Student: The target is a lipocalin-like domain-containing protein from Flavobacterium, with the sequence: MKVLVTIIGFFCLSTVFGQADCKWDINVTDSLGTYRETKSYLVHERIFDGKQTFLSFKLLQSNGTPILHYELIEKTKDFSKAVCFDASSRIYLQLQNGKIITLHYASSDMCSNLVQTGTAESARILAADFLFTKGSIELLRESPVILMRVKYTTETTDIILKKQLKSELTGNETSPESFFSLHLPCLDLP

The starting design is a 63-residue minibinder: NILEEFLSGLSYEEQKFVKRIVEILKNQGDMSEDEYIEKAIQIFIRLMIRSAKEYLRYFFGKQ

Folding the sequences together gives this model.
Amino acid sequence: MKVLVTIIGFFCLSTVFGQADCKWDINVTDSLGTYRETKSYLVHERIFDGKQTFLSFKLLQSNGTPILHYELIEKTKDFSKAVCFDASSRIYLQLQNGKIITLHYASSDMCSNLVQTGTAESARILAADFLFTKGSIELLRESPVILMRVKYTTETTDIILKKQLKSELTGNETSPESFFSLHLPCLDLP
Amino acid sequence: NILEEFLSGLSYEEQKFVKRIVEILKNQGDMSEDEYIEKAIQIFIRLMIRSAKEYLRYFFGKQ
């Protein structure tokens, strides 16, 4: 009797832990097939000297094909230079085990859009999509990502993906290094 | 072929977009030509719709 209760308790704990962390925010099926996307996930934030930078990811899936959605928002009261993507653009992810994953730019040539925020401030917004390379999903499931290098058309930016990030604006907490290990299991959902 | 027919209705920039997806999918490996072309077209359409929704959200304050 007591042994059965202990076994049941342990089994229930394992089930809750393994399945609670990954959900699609959008999950549709139509004449184009299936399309799924996660909620936005903050992976980088810098608020310094009148400039605010926010970088978020989503995982998308179109008919089984995973896609990384990259969203950069830069807010400032000063001049804001555009950043752009083209065919040469890449995201490089350095895994904790030292391997480098390359993601390929998969959108039209574009630059960040300038948008007025309704004050003496403006924002630059760049939202774009990257495709994974052969074998990269398997590697990304198994390792944290410690560094990301974003190759724009005219510059390259390095971003440390922290173990923990608490947003200064919302108070929400994320684990940027764990984005892929947390979200790639969604690809296995029915 | 179906890719050339699909491209004929697109702008030059849109053709570059579709061809970019085709090349990436082709290089992933195990898909036949028909499979990666069909997937590339479907991805292109999904990303165009998604991009239009995001533009409206940022430009007009809607999602």

How does it sit?

Tutor: Its second and third helices lie against the target's strands and loops. On helix 2, Lys16 and Arg20 form salt bridges with target Asp109, while Phe17 and Ile24 pack nearby. On helix 3, Arg46 pairs with target Asp30, and Arg50 with target Glu37. All structures and binding changes here are computed, not measured. Each mutant is compared with the best design so far, the template.

Student: What happens with lysine 39 to glutamine and tyrosine 58 to arginine?

Tutor: The mutant ranks level with the template. Gln39 keeps the hydrogen bond to the backbone of target Asn63 and adds one to Thr65. Arg58 gives up tyrosine's hydrogen bond to target Glu71 and its packing against Ile125. These changes may cancel, or both may matter little.

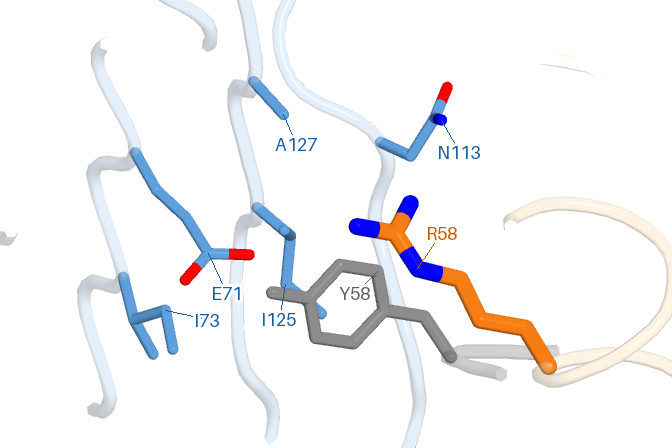
Tyrosine 58 to arginine near target Glu71 and Ile125, with the old side chain gray, the new one orange and target residues blue. The close-ups each come from a single predicted structure, whose polar contacts are dashed; the description keeps to bonds found in a majority of the models.

Student: And arginine 20 to glutamine with arginine 46 to glutamine?

Tutor: That is predicted to bind far worse, and the model finds no reliable placement for the binder. The arginines pair with target Asp109 and Asp30, and also hydrogen-bond to the target's backbone. Shorter, neutral glutamine cannot form salt bridges, a likely cause, though we cannot separate the replacements.

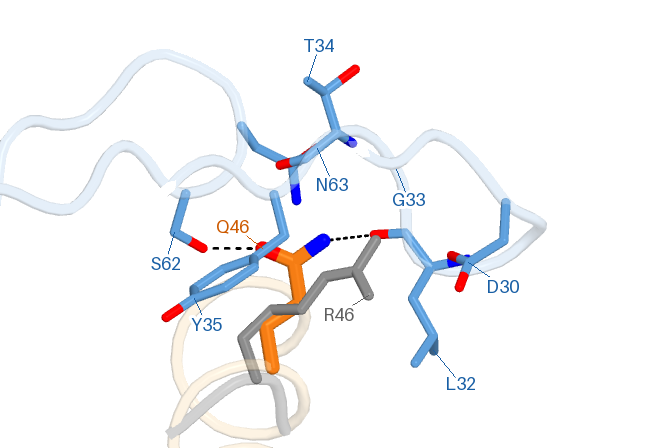
Arginine 46 to glutamine beside target Asp30, Leu32 and Tyr35.

Student: What about glutamate 54 to leucine and tyrosine 58 to aspartate?

Tutor: It scores about the same. The old hydrogen bonds to target His69 and Glu71 go, and both new side chains only graze the surface. However, Glu54's possible repulsion with target Glu71 goes too, and binder Arg57 forms a salt bridge there, perhaps compensating.

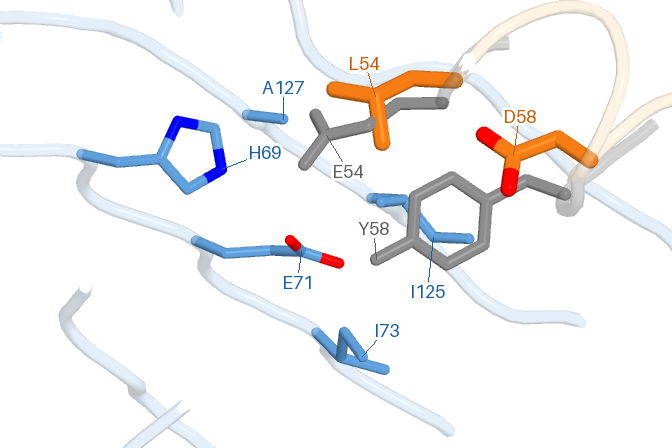
Glutamate 54 to leucine and tyrosine 58 to aspartate near target His69, Glu71 and Ile125.

Student: Arginine 46 to glutamate, together with leucine 47 to valine?

Tutor: This ranks far worse, again without a dependable bound structure. Glutamate would put a negative charge where arginine pairs with target Asp30, and valine shortens the side chain resting against target Asp129. Charge repulsion is plausible, but valine may contribute.

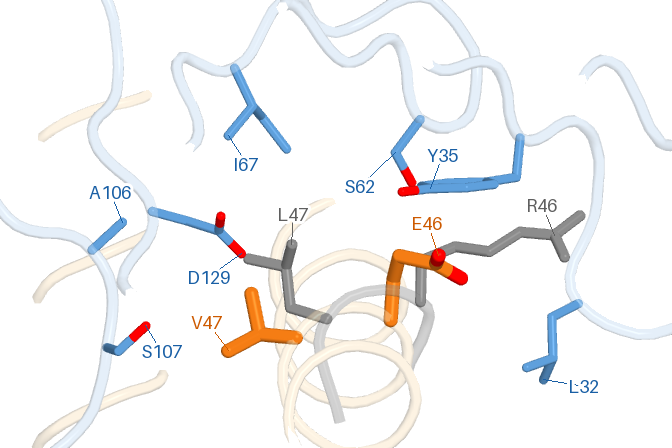
Arginine 46 to glutamate and leucine 47 to valine near target Leu32, Tyr35 and Asp129.

Student: How about glutamine 28 to arginine and lysine 62 to isoleucine?

Tutor: The pair is predicted to strengthen binding, so this mutant becomes the template. The contacts don't explain why. Gln28 hydrogen-bonds to the backbone of target Phe132, whereas Arg28 only brushes that loop in this prediction. Binder position 62 has no lasting contact with either side chain.

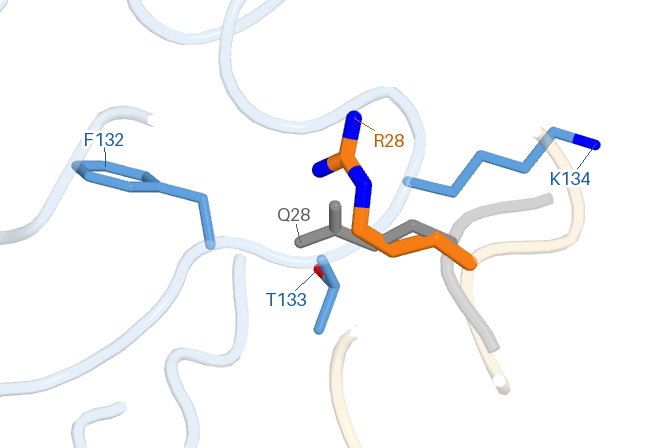
Glutamine 28 to arginine beside target Phe132, Thr133 and Lys134.

Student: What of phenylalanine 17 to tryptophan and glutamine 42 to threonine?

Tutor: It scores above the template, and both replacements are carried forward. Trp17 keeps the packing against target Ser107 and Ser108 and adds a hydrogen bond to the backbone of Ala106. Tryptophan's ring has an NH donor that phenylalanine lacks, which may suit this loop. Thr42 loses glutamine's hydrogen bond to target Asn63. Tryptophan looks the likelier contributor, but it is not tested alone.

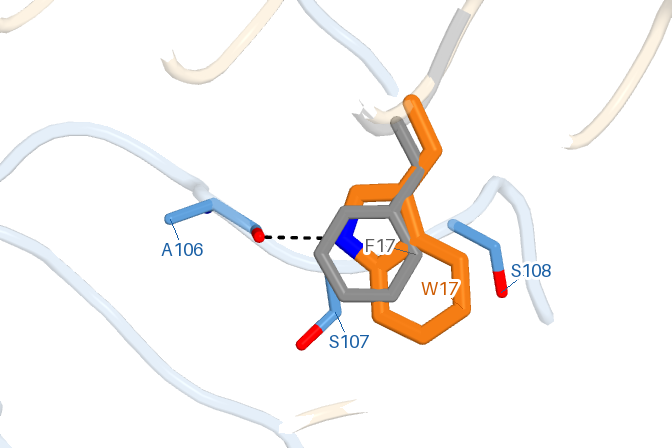
Phenylalanine 17 to tryptophan against target Ala106, Ser107 and Ser108.

Student: Suppose we take arginine 28 back to glutamine, with tyrosine 58 to arginine?

Tutor: The ranking hardly moves. In the current template, Arg28 does hydrogen-bond to the backbone of target Phe132, and Gln28 does likewise. Arg58 makes only glancing contact, and binder Arg50 and Glu54 lose some interactions. The tie leaves it doubtful that Arg28 itself explains the earlier gain.

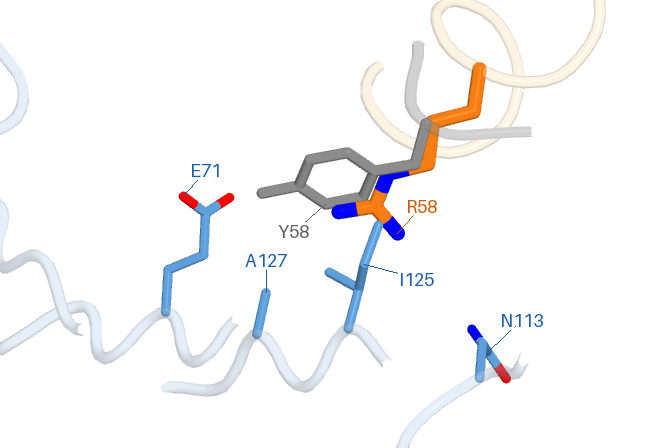
Tyrosine 58 to arginine near target Glu71, Ile125 and Ala127.

Student: Isoleucine 43 to leucine and glutamate 54 to lysine?

Tutor: Together they are predicted to be harmful. Lys54 looks attractive, keeping the hydrogen bond to target His69 and turning repulsion with Glu71 into a salt bridge. Leu43 still touches target Ile67 but trades Thr65 for Leu131. Isoleucine's branching may fit better there, though the contacts give no clear cause.

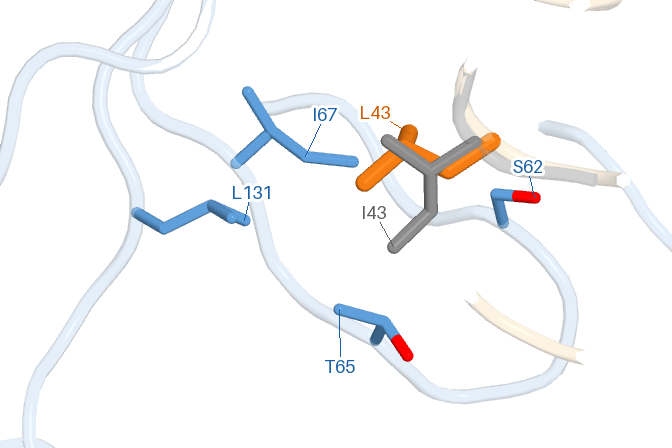
Isoleucine 43 to leucine among target Thr65, Ile67 and Leu131.

Student: What about the binder's aspartate 30 to serine, with threonine 42 to isoleucine?

Tutor: That mutant scores below the template. Binder Asp30 lightly touches target Lys134, an opposite charge, while serine makes no stable contact. Ile42 gains packing against target Leu32, but binder Lys39 loses its bond to target Asn63, and Ile43 its packing against target Ile67. Those neighboring losses may outweigh the gain.

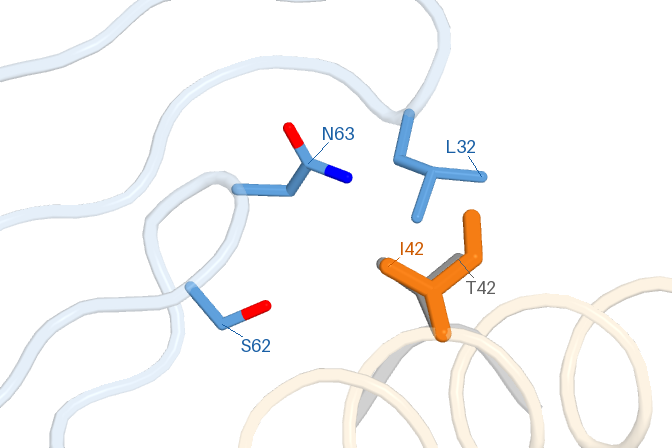
Threonine 42 to isoleucine near target Leu32, Ser62 and Asn63.

Student: And leucine 25 to valine with leucine 47 to lysine?

Tutor: They are predicted to weaken binding greatly. Val25 loses leucine's faint contact with target Leu131. Lys47 still lies against target Asp129 but forms no salt bridge. The binder shifts, and its Lys16, Arg20 and Ile24 all lose contacts. Perhaps a charged group is hard to accommodate at position 47, even beside an acid.

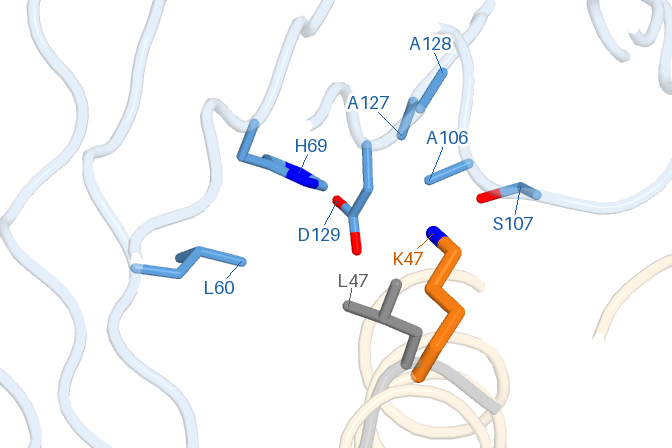
Leucine 47 to lysine near target Leu60, His69 and Asp129.

Student: How do lysine 16 to leucine and phenylalanine 59 to tyrosine fare?

Tutor: As a pair, they are predicted to be harmless. Leu16 gives up the salt bridge to target Asp109, but binder Glu13 also no longer sits near that like charge. Tyr59 keeps phenylalanine's packing against target Val115, though not Asn113. The Lys16 bridge seems dispensable while Arg20 remains.

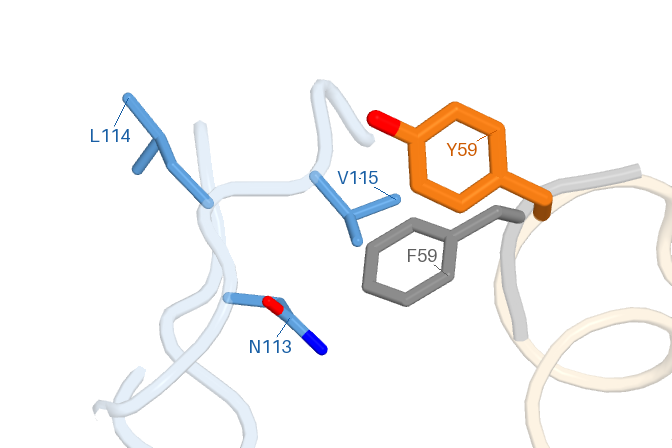
Phenylalanine 59 to tyrosine beside target Asn113 and Val115.

Student: Leucine 25 to methionine and tyrosine 58 to histidine?

Tutor: Predicted binding is essentially unchanged. Met25 packs against target Thr65, where leucine merely skims Leu131. His58, another polar ring, preserves the hydrogen bond to target Glu71 and the packing against Ile125, so it appears to do much of tyrosine's job.

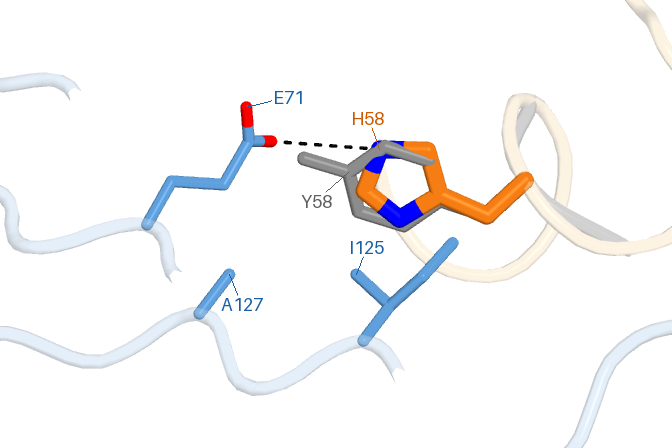
Tyrosine 58 to histidine near target Glu71 and Ile125.

Student: What if threonine 42 to isoleucine comes with tyrosine 58 to arginine?

Tutor: This ranks alongside the template. Ile42, like threonine, sits loosely by target Leu32, Ser62 and Asn63. Arg58 again loses the bond to target Glu71 without forming a salt bridge. So Ile42 is not always costly, and its earlier setback may involve Ser30 or that particular combination.

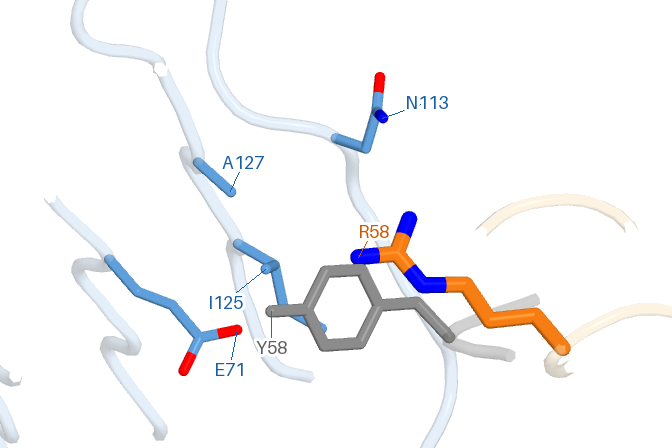
Tyrosine 58 to arginine near target Glu71, Asn113 and Ile125.

Student: And arginine 20 to methionine with isoleucine 43 to leucine?

Tutor: The mutant falls far below the template. Met20 still packs against target Ala87, but cannot reproduce arginine's salt bridge to Asp109 or its hydrogen bond to the backbone of Ser107. Leu43 again swaps target Thr65 for Leu131. The drop exceeds that of the other Leu43 mutant, suggesting that Arg20's charged tip matters.

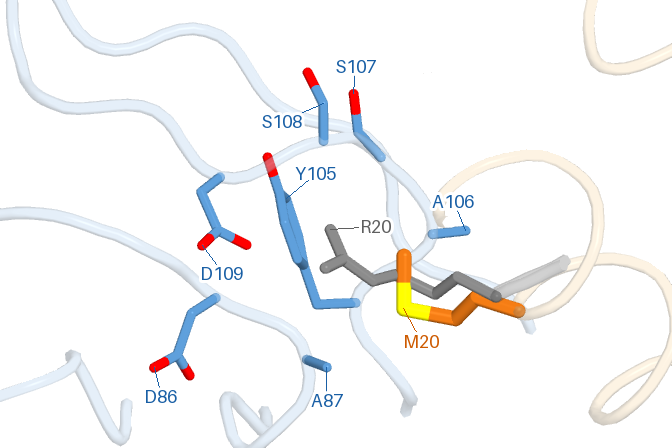
Arginine 20 to methionine near target Ala87, Ser107 and Asp109.

Student: What about leucine 47 to methionine and arginine 50 to alanine?

Tutor: It is predicted to bind worse. Met47 keeps the contact with target Asp129 and also reaches Ile67 and Ala106. Alanine, however, is too short to replace Arg50's salt bridge with target Glu37, hydrogen bonds to Tyr35 and His69, or packing against Leu60. That loss probably outweighs the added packing.

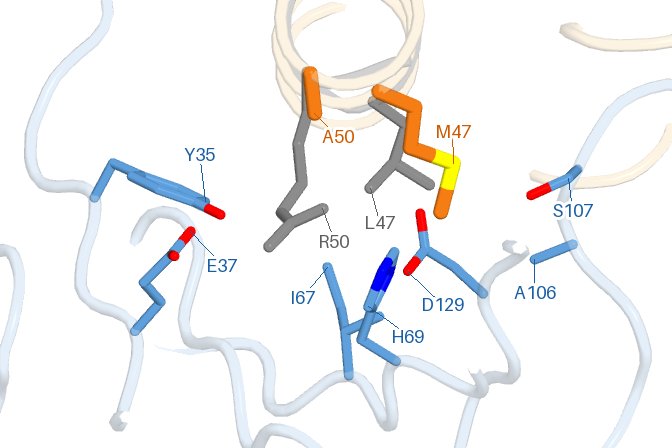
Leucine 47 to methionine and arginine 50 to alanine near target Tyr35, Glu37, His69 and Asp129.

Student: Which design is best overall?

Tutor: The one carrying phenylalanine 17 to tryptophan, glutamine 28 to arginine, glutamine 42 to threonine and lysine 62 to isoleucine. It ranks far better than the start, with a confidently predicted interface: NILEEFLSGLSYEEQKWVKRIVEILKNRGDMSEDEYIEKAITIFIRLMIRSAKEYLRYFFGIQ

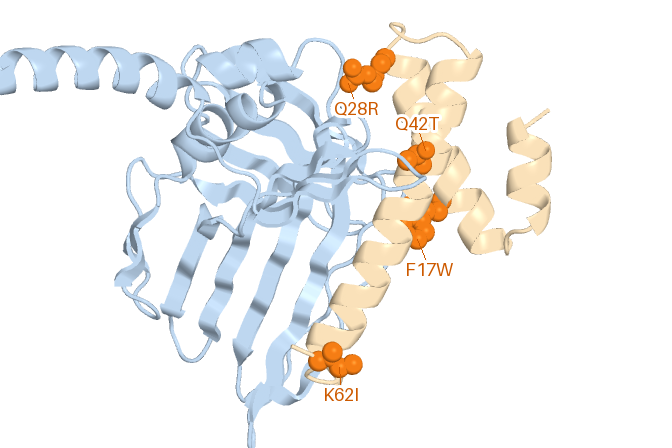
The final complex, with the target pale blue, the binder pale orange and side chains that differ from the start as orange spheres.

Student: So what does this target want from a binder?

Tutor: The predictions favor arginines at binder positions 20, 46 and 50, pairing with target Asp109, Asp30 and Glu37 while also packing and hydrogen-bonding. They favor keeping nonpolar Ile43 and Leu47 in between, and tryptophan at 17, where it can bond to the target's backbone. Binder positions 16, 28, 58 and 59 appear more tolerant. Since replacements come in pairs, these preferences are inferences. They argue against removing the three central arginines, placing an acid at 46 or lysine at 47, and assuming that an extra salt bridge guarantees a better design.